Q: The target is a contact-dependent growth inhibition system immunity protein from Sphingomonadaceae: MRHRPLADVGKISFIAAMVAQKTDFGKTLEQLTGLRAGDPSDAPTELVEGILRSWKKPLNDLSNEEICDLVIQHDGYPFVLDLVFPKLETNPLFDGGHYPGDVLSVLIRADPEIWAERPQYKAALQSLYQRALHGSTDDVWGFRDSLGLPESGVQAN

The starting nanobody, numbered sequentially rather than by an antibody scheme, is: QVQLVESGGGLVQAGGSLRLSCAASGFKIRFYTMAWYRQAPGKEREWVAAISPGGRTTRYADSVKGRFTISRDNAKNTVYLQMNSLKPEDTAVYYCNVGPGNYWDYGPGYWGQGTQVTVSA

Predicted complex (target, then binder):
């Protein structure tokens, strides 16, 4: 089936082209936004300390945990989208540290303004959502619950 | 350079109204909760109101609920505070900044000069 390989290549090329064209991953969130984060040594918790440190590292140097904390805490937008969408394309139920699909569920519920400079990622949400719903029953429980979907274990419509 | 410039303050009688504006430059407010704060002489700066990035959610300090309305125009990179039924205890310098959140609460802040609001009895 010729269209299956072309669709896969088209998806990969689209994401890669958008990332390569827009964001310099050698820069920090401070450099990209023009804003300065606070001193991590003043942070009251390890989570806040980690967020503040994440702002001072080149995007290339952020760990998966750091990227996911930024997304879930609604921080580092829009640039954090460029980091997390490749992970979601690989696995829509990617687990950011709370449950499979926690990152995707946050993005689905997010304020629409986060997409203003990345509309292609918003357009990808529906496909990611459908792929997540067709994940294994064990993996999908937290994701479905976070969105208020029926528990019956049947596929949402 | 990040800059926040407040305007629209002034002298007004109790019961009167003012509309404050905050023009942001050097970053795009559309991705952030934005907030108004105020500081009366001899007091600590206090939070007044906050508005979510798209404007869908607003929150207010108890002392101003029902009298103040926060709004935003992301295309103009500007935040507003409509202040009605003003009272002498509303007298303060008013500042905007990014709102309470996970990252900038512990940062240096970008406090401009603010705009003075004085409410006479």
């Amino acid at each position: 089936m010729r269209h299956r390989p072309l669709a896969d290549v088209g998806k990969i090329s689209f994401i890669a082209a958008m990332v390569a064209q827009k964001t310099d991953f050698g820069k920090t969130l401070e450099q990209l936004t023009g804003l300065r984060a606070g001193d991590p040594s003043d942070a009251p918790t390890e989570l806040v300390e980690g967020i503040l440190r994440s702002w001072k590292k080149p995007l290339n140097d952020l760990s998966n945990e750091e990227i996911c904390d930024l997304v879930i805490q609604h921080d580092g937008y829009p640039f954090v989208l460029d980091l997390v969408f490749p992970k979601l394309e690989t696995n829509p139920l990617f687990d950011g540290g709370h449950y499979p699909g926690d990152v995707l569920s946050v993005l689905i519920r997010a304020d629409p303004e986060i997409w203003a400079e990345r509309p292609q990622y918003k357009a990808a949400l529906q496909s990611l959502y459908q792929r997540a719903l067709h994940g294994s029953t064990d993996d999908v429980w937290g994701f479905r619950d976070s969105l208020g979907l029926p528990e019956s274990g049947v596929q949402a419509n | 350079q990040v800059q926040l410039v407040e305007s629209g303050g002034g002298l007004v009688q109790a019961g009167g109204s003012l509309r404050l504006s905050c023009a942001a430059s050097g970053f795009k407010i559309r991705f952030y909760t934005m907030a108004w704060y105020r500081q009366a002489p001899g007091k600590e700066r206090e939070w007044v109101a906050a508005i979510s990035p798209g404007g869908r959610t607003t929150r207010y300090a108890d002392s101003v609920k029902g009298r103040f309305t926060i709004s935003r125009d992301n295309a103009k990179n500007t935040v507003y505070l409509q202040m009605n039924s003003l009272k002498p205890e509303d007298t303060a310098v008013y500042y905007c900044n990014v709102g309470p959140g996970n990252y900038w609460d512990y940062g240096p802040g970008y406090w401009g000069q603010g705009t003075q609001v004085t409410v006479s009895a």

A: Every structure and effect here comes from computation, and none is confirmed by experiment.

Q: Does the nanobody's Gly26→Asp/Tyr32→Asn variant outperform the starting baseline at binding?

A: No, it is predicted to underperform. In CDR1, Gly26 grazes the target's Thr33 and Tyr32 packs against its Leu35, while the variant has no reliable placement. Small, polar Asn may cover that leucine poorly, but either mutation could be responsible.

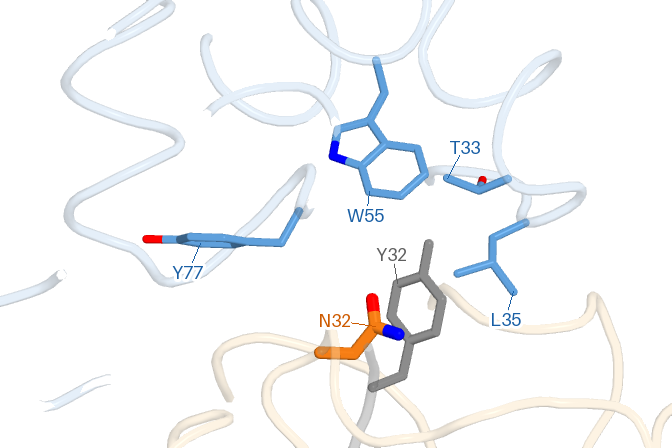
Tyr32→Asn near the target's Thr33 and Leu35, with the old side chain gray, the new one orange and target residues blue. Throughout, dashed lines are the polar contacts of just the one model drawn; the text follows the consensus of the predictions, so the two can differ.

Q: Is the Phe31→Met variant a weaker or stronger partner?

A: Much weaker, the model suggests. Phe31 in CDR1 nestles among the target's Tyr77, Pro78, Ile114 and Glu117, and with Met the complex becomes uncertain. Met is hydrophobic too, but its flexible chain probably cannot replace a broad, flat ring.

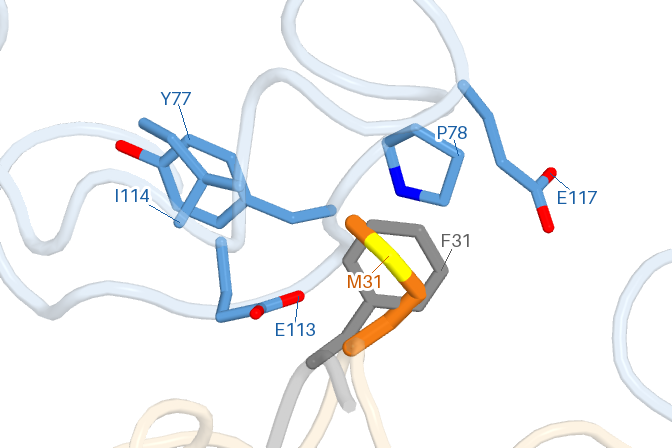
Phe31→Met beside the target's Tyr77, Pro78 and Ile114.

Q: How would you describe the impact of Phe31→Arg on binding?

A: Strongly negative, by prediction. The ring's contacts give way to no trustworthy arrangement. Although the target's Glu117 is nearby, a long, charged side chain seems ill suited to this largely nonpolar site.

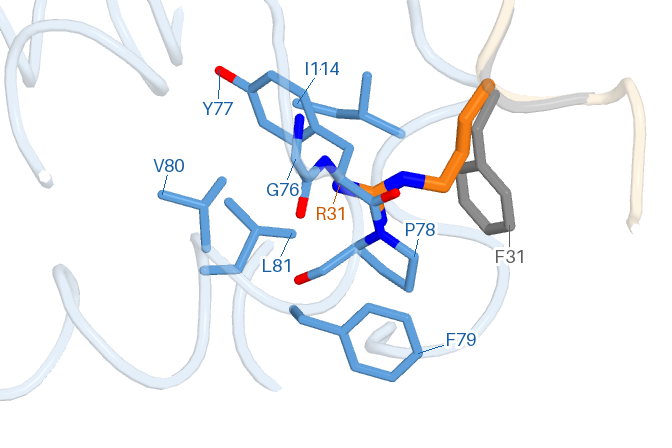
Phe31→Arg laid onto the earlier pose, near the target's Tyr77, Pro78 and Ile114.

Q: How does binding shift, if at all, with Tyr32→His/Asn102→Leu?

A: It is predicted to shift upward, and the pair enters the baseline. His32 keeps the packing that Tyr had on the target's Leu35. In CDR3, Asn102 hydrogen-bonds to the target's Gln73 backbone, whereas Leu102 lies against its Val48. Added hydrophobic contact may help, though the two mutations are not tested separately.

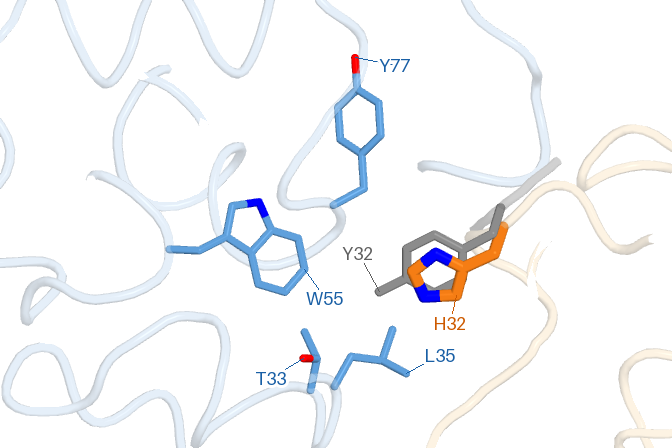
Tyr32→His beside the target's Leu35 and Trp55.

Q: What does Gly54→Asn/Trp104→Ile do to the bound state?

A: The modelled bound state is greatly destabilised. The backbone of Gly54 in CDR2 hydrogen-bonds to the target's Asp111, and Trp104 in CDR3 spreads over its Leu35, Arg36 and Trp55. The variant cannot be placed with confidence. Asn might crowd the loop, or Ile might leave too much surface uncovered.

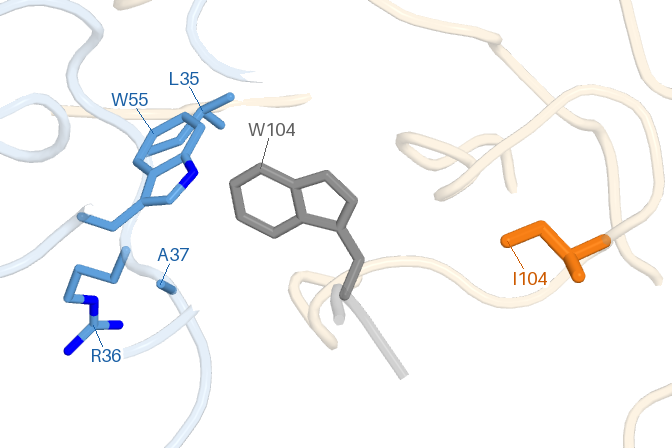
Trp104→Ile laid onto the earlier pose, near the target's Leu35, Arg36 and Trp55.

Q: Does Pro100→Leu bind better than the baseline?

A: Yes, it is expected to, and it is kept. Pro100 in CDR3 has no consistent contact, but Leu reaches the target's Leu52, Trp55 and Asp75, plausibly filling a mostly hydrophobic patch. Elsewhere, the nanobody's Arg56 gains hydrogen bonds to the backbone of target Arg109 and Ala110, while its Arg30 stops packing on Glu113.

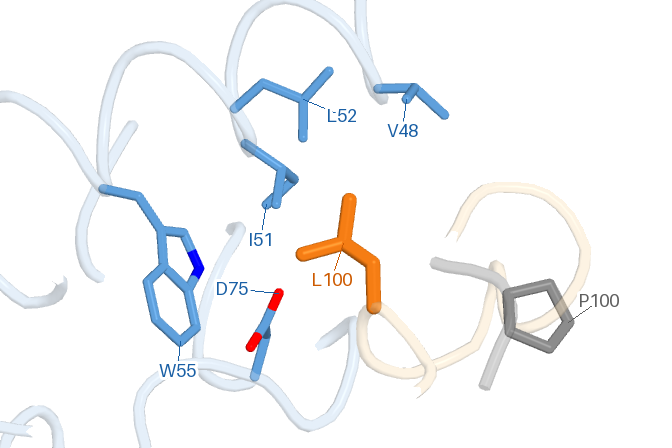
Pro100→Leu, with the old binder laid onto the new pose, near the target's Leu52, Trp55 and Asp75.

Q: Would Phe31→Asn make a weaker or stronger partner?

A: Weaker, according to the prediction. Asn hydrogen-bonds to the target's Glu117 but gives up the ring's packing, including that on Tyr77, Pro78 and Ile114. One polar bond apparently cannot repay that loss.

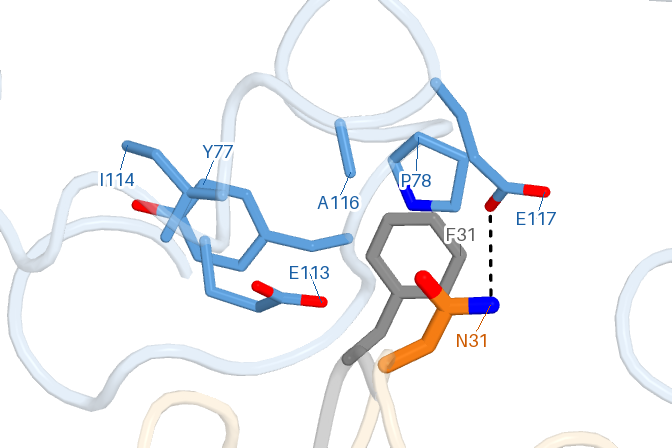
Phe31→Asn near the target's Tyr77, Ile114 and Glu117.

Q: What impact does Pro53→Lys have on binding?

A: A large negative one, as computed. Pro53 in CDR2 only brushes the target's Asp111 and Glu113, yet Lys leaves the docking unresolved despite those acidic neighbours. The contacts explain little, though proline may hold the loop in shape.

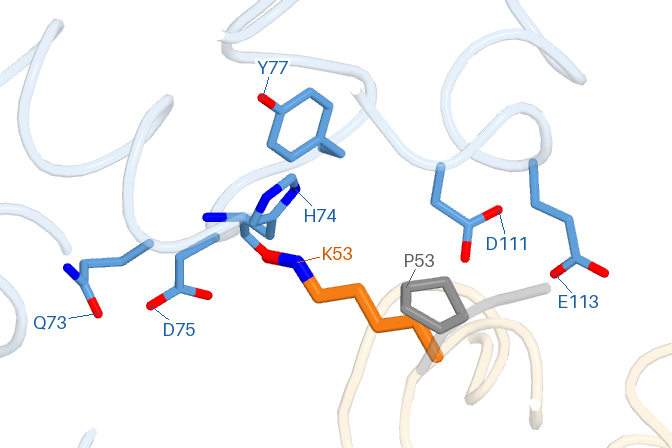
Pro53→Lys near the target's Asp111 and Glu113.

Q: Which way, if any, does binding move with Phe31→Leu?

A: Downward, in the model. Leu retains the target's Pro78, Ile114 and Glu117 but misses Tyr77, suggesting that the ring's reach matters. The nanobody's Arg56 gains a backbone hydrogen bond to Asp111 but leaves Pro112, and its Lys28 loses a salt bridge to Glu117.

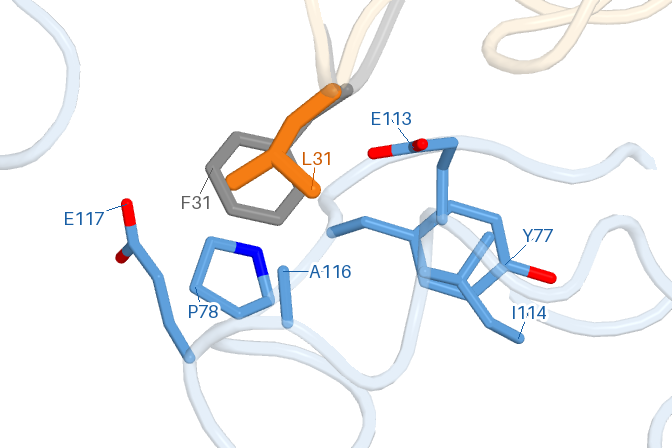
Phe31→Leu among the target's Tyr77, Pro78, Ile114 and Glu117.

Q: How would you characterise the effect of Pro53→Arg on the bound state?

A: Severe destabilisation is predicted. As with Lys, proline's light touch on the target's Asp111 and Glu113 yields to an uncertain complex. Both long, positive side chains may be too bulky or flexible here.

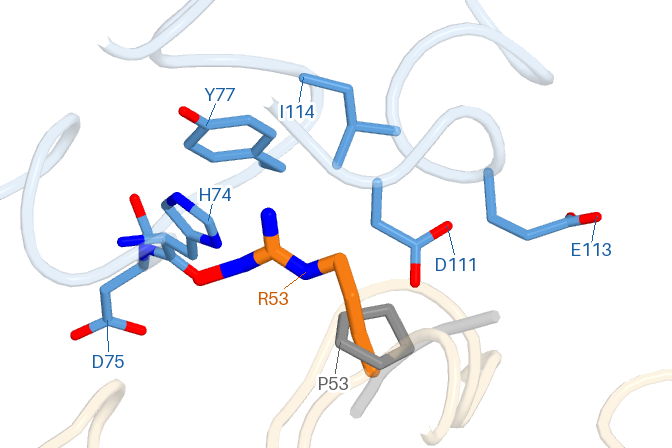
Pro53→Arg near the target's His74, Asp111 and Glu113.

Q: Does the Arg56→Trp variant outperform the baseline?

A: No, its predicted binding falls far short. Arg56 in CDR2 hydrogen-bonds to the backbone of the target's Arg109 and Ala110 and rests on Pro112. With Trp, no dependable pose emerges. A rigid ring system probably cannot mimic arginine's reach and multiple hydrogen-bond donors.

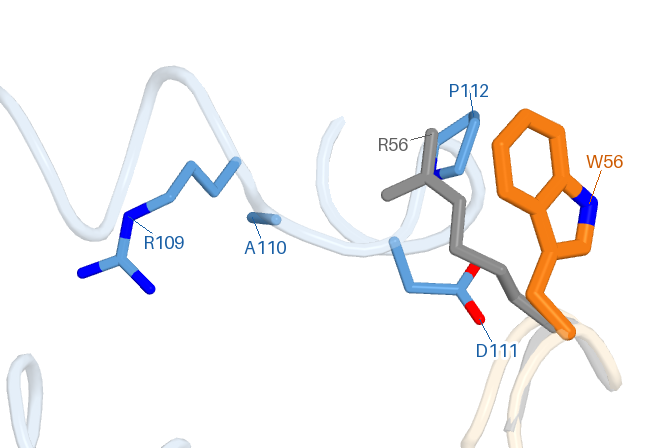
Arg56→Trp laid onto the earlier pose, near the target's Arg109, Ala110 and Pro112.

Q: Is Gly54→Arg a weaker or stronger partner for the target?

A: Far weaker, the computation indicates. Glycine's backbone bonds to the target's Asp111, and the variant finds no convincing fit. That close approach may leave little room for a side chain, which would also fit the earlier round containing Asn54.

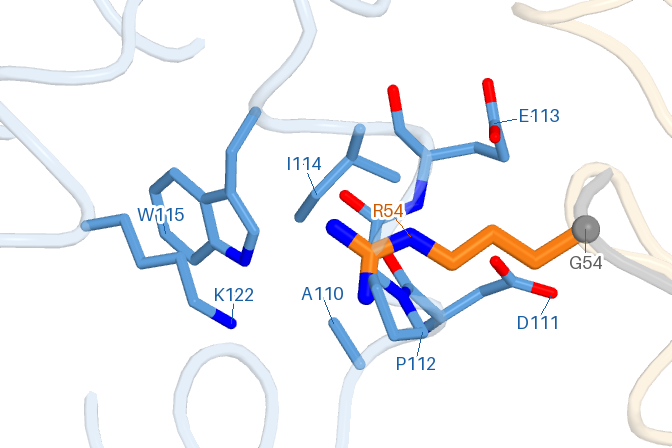
Gly54→Arg laid onto the earlier pose, near the target's Asp111, Pro112 and Glu113.

Q: How would you describe the impact of Gly55→Asp/Leu100→Phe?

A: Very negative for predicted binding. Asp55 in CDR2, like Gly, just skims the target's Asp111, bringing like charges close. Phe100 keeps the target's Trp55 but trades Leu52 and Asp75 for Arg36 and Ala37. The nanobody's Pro53 gains contact with His74, while its Gly54 and Arg56 lose hydrogen bonds to Asp111 and Arg109, respectively. Repulsion, the displaced ring or both could be at fault.

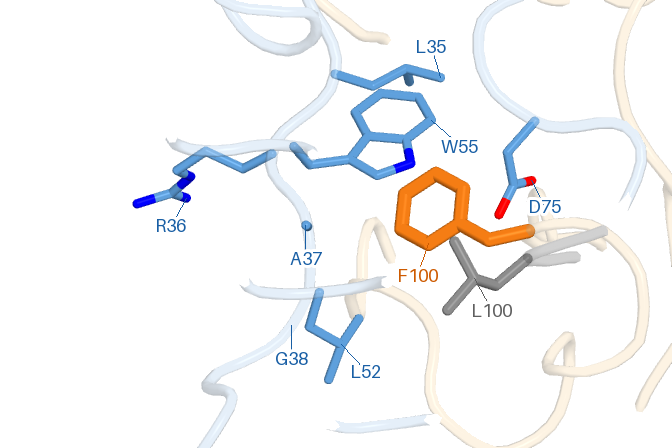
Leu100→Phe among the target's Arg36, Ala37, Leu52 and Trp55.

Q: Can you tell me how binding shifts with Pro108→Leu?

A: The predicted shift is upward, so Leu108 joins the baseline. This CDR3 position goes from touching the target's Arg36 and Ala37 to touching Leu35 and Ala37, likely a better hydrophobic match. The nanobody also adds packing from Phe31 to Ala116 and from Tyr106 to Leu52, plus a bond from its Gly101 backbone to Asp75. Its Arg56 no longer bonds to Arg109.

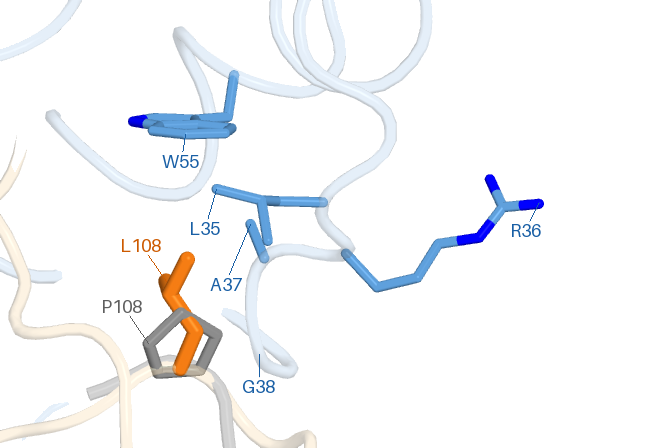
Pro108→Leu beside the target's Leu35, Arg36 and Ala37.

Q: How does the bound state respond to Phe31→Ile/Arg56→Leu?

A: It is heavily destabilised in the prediction. Ile31 holds the target's Tyr77, Pro78 and Ile114 but drops Ala116 and Glu117, while Leu56 rests on Pro112 as Arg did. The nanobody's Lys28 loses its Glu117 salt bridge and His32 leaves Leu35, despite new contacts from Pro53 to Asp111 and Tyr103 to Gln73. CDR1 seems to loosen, but neither mutation can be singled out.

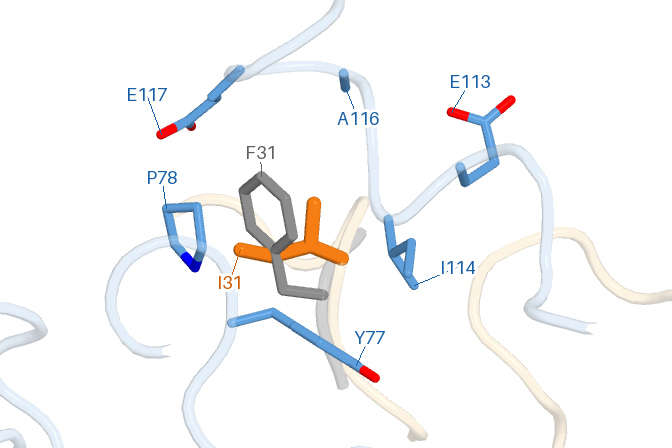
Phe31→Ile among the target's Tyr77, Pro78, Ile114 and Glu117.

Q: Does Asp105→Glu/Gly109→Asp outperform the baseline at binding?

A: Yes, by prediction, and both CDR3 mutations carry forward. Position 105 has no lasting target contact either way. Gly109 hardly meets the target's Arg36, whereas Asp109 packs on Arg36 and Gly38 and forms a backbone-to-backbone hydrogen bond with Arg36. The nanobody's Ser52 and Pro53 also engage Asp111, although its Lys28–Glu117 and Tyr106–Val48 packing and Gly101–Asp75 bond disappear. The contacts point toward Asp109, without isolating its contribution.

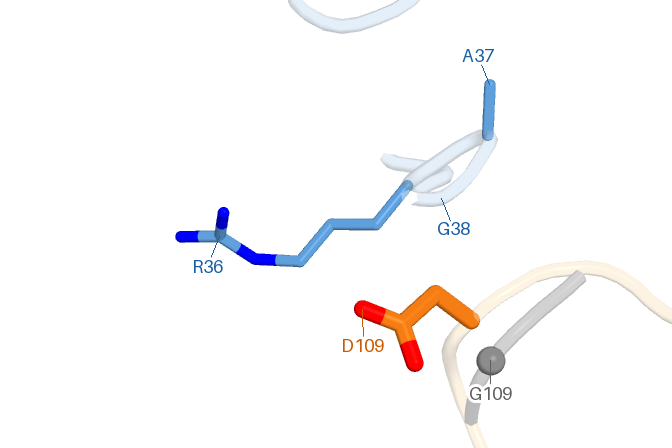
Gly109→Asp beside the target's Arg36, Ala37 and Gly38.

Q: Is the Arg56→Lys/Leu100→Asp variant a weaker or stronger partner?

A: It is expected to be much weaker. In the baseline, Arg56 lies on the target's Pro112 and Leu100 on its Val48, Ile51 and Leu52, but the variant's position is indeterminate. Burying a charge in that greasy patch is a plausible cause, though Lys56 may contribute.

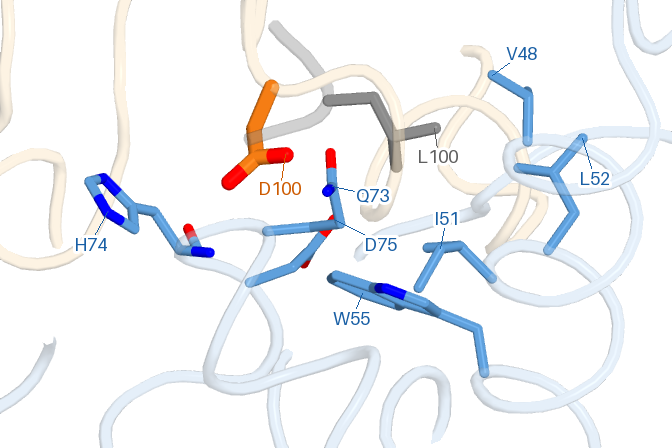
Leu100→Asp laid onto the earlier pose, near the target's Val48, Ile51 and Leu52.

Q: Which design is best overall?

A: The one carrying Tyr32→His/Pro100→Leu/Asn102→Leu/Asp105→Glu/Pro108→Leu/Gly109→Asp, predicted to bind far better than the start, with a confidently modelled interface: QVQLVESGGGLVQAGGSLRLSCAASGFKIRFHTMAWYRQAPGKEREWVAAISPGGRTTRYADSVKGRFTISRDNAKNTVYLQMNSLKPEDTAVYYCNVGLGLYWEYGLDYWGQGTQVTVSA

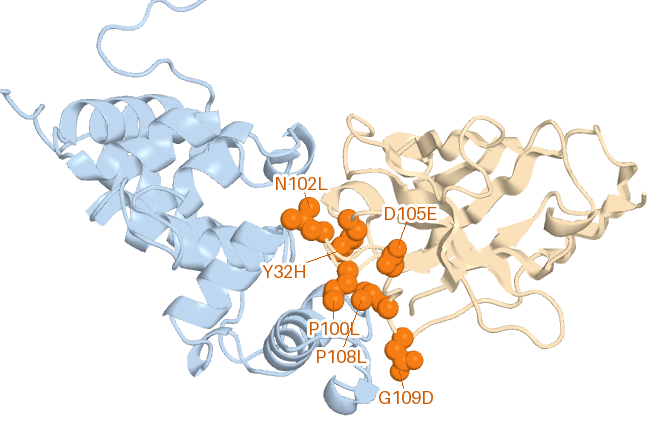
The final complex, with the target pale blue, the binder pale orange and side chains that differ from the start as orange spheres.

Q: What does this target want from a binder?

A: The predictions favor nonpolar side chains on its hydrophobic patches. The nanobody's Phe31 covers the target's Tyr77, Pro78 and Ile114, and no replacement tried matches it. Leu100 suits the Val48, Ile51 and Leu52 patch, with Tyr103 and Tyr106 alongside, while Leu108, His32 and Phe27 gather around the target's Leu35.

Polar contacts complete the modelled interface. The nanobody's Lys28 and Arg30 form salt bridges to Glu117 and Glu113, its Ser52 and Gly54 hydrogen-bond to Asp111, and its Leu102 and Asp109 pair backbones with Gln73 and Arg36.

The predictions favor keeping Pro53, Gly54 and Arg56 in CDR2, and disfavor long, positive side chains at 53 or 54, even beside target acids. Asp or Phe at 100, Asp at 55 and replacing Trp104 also look unfavorable, though each is seen only alongside another mutation.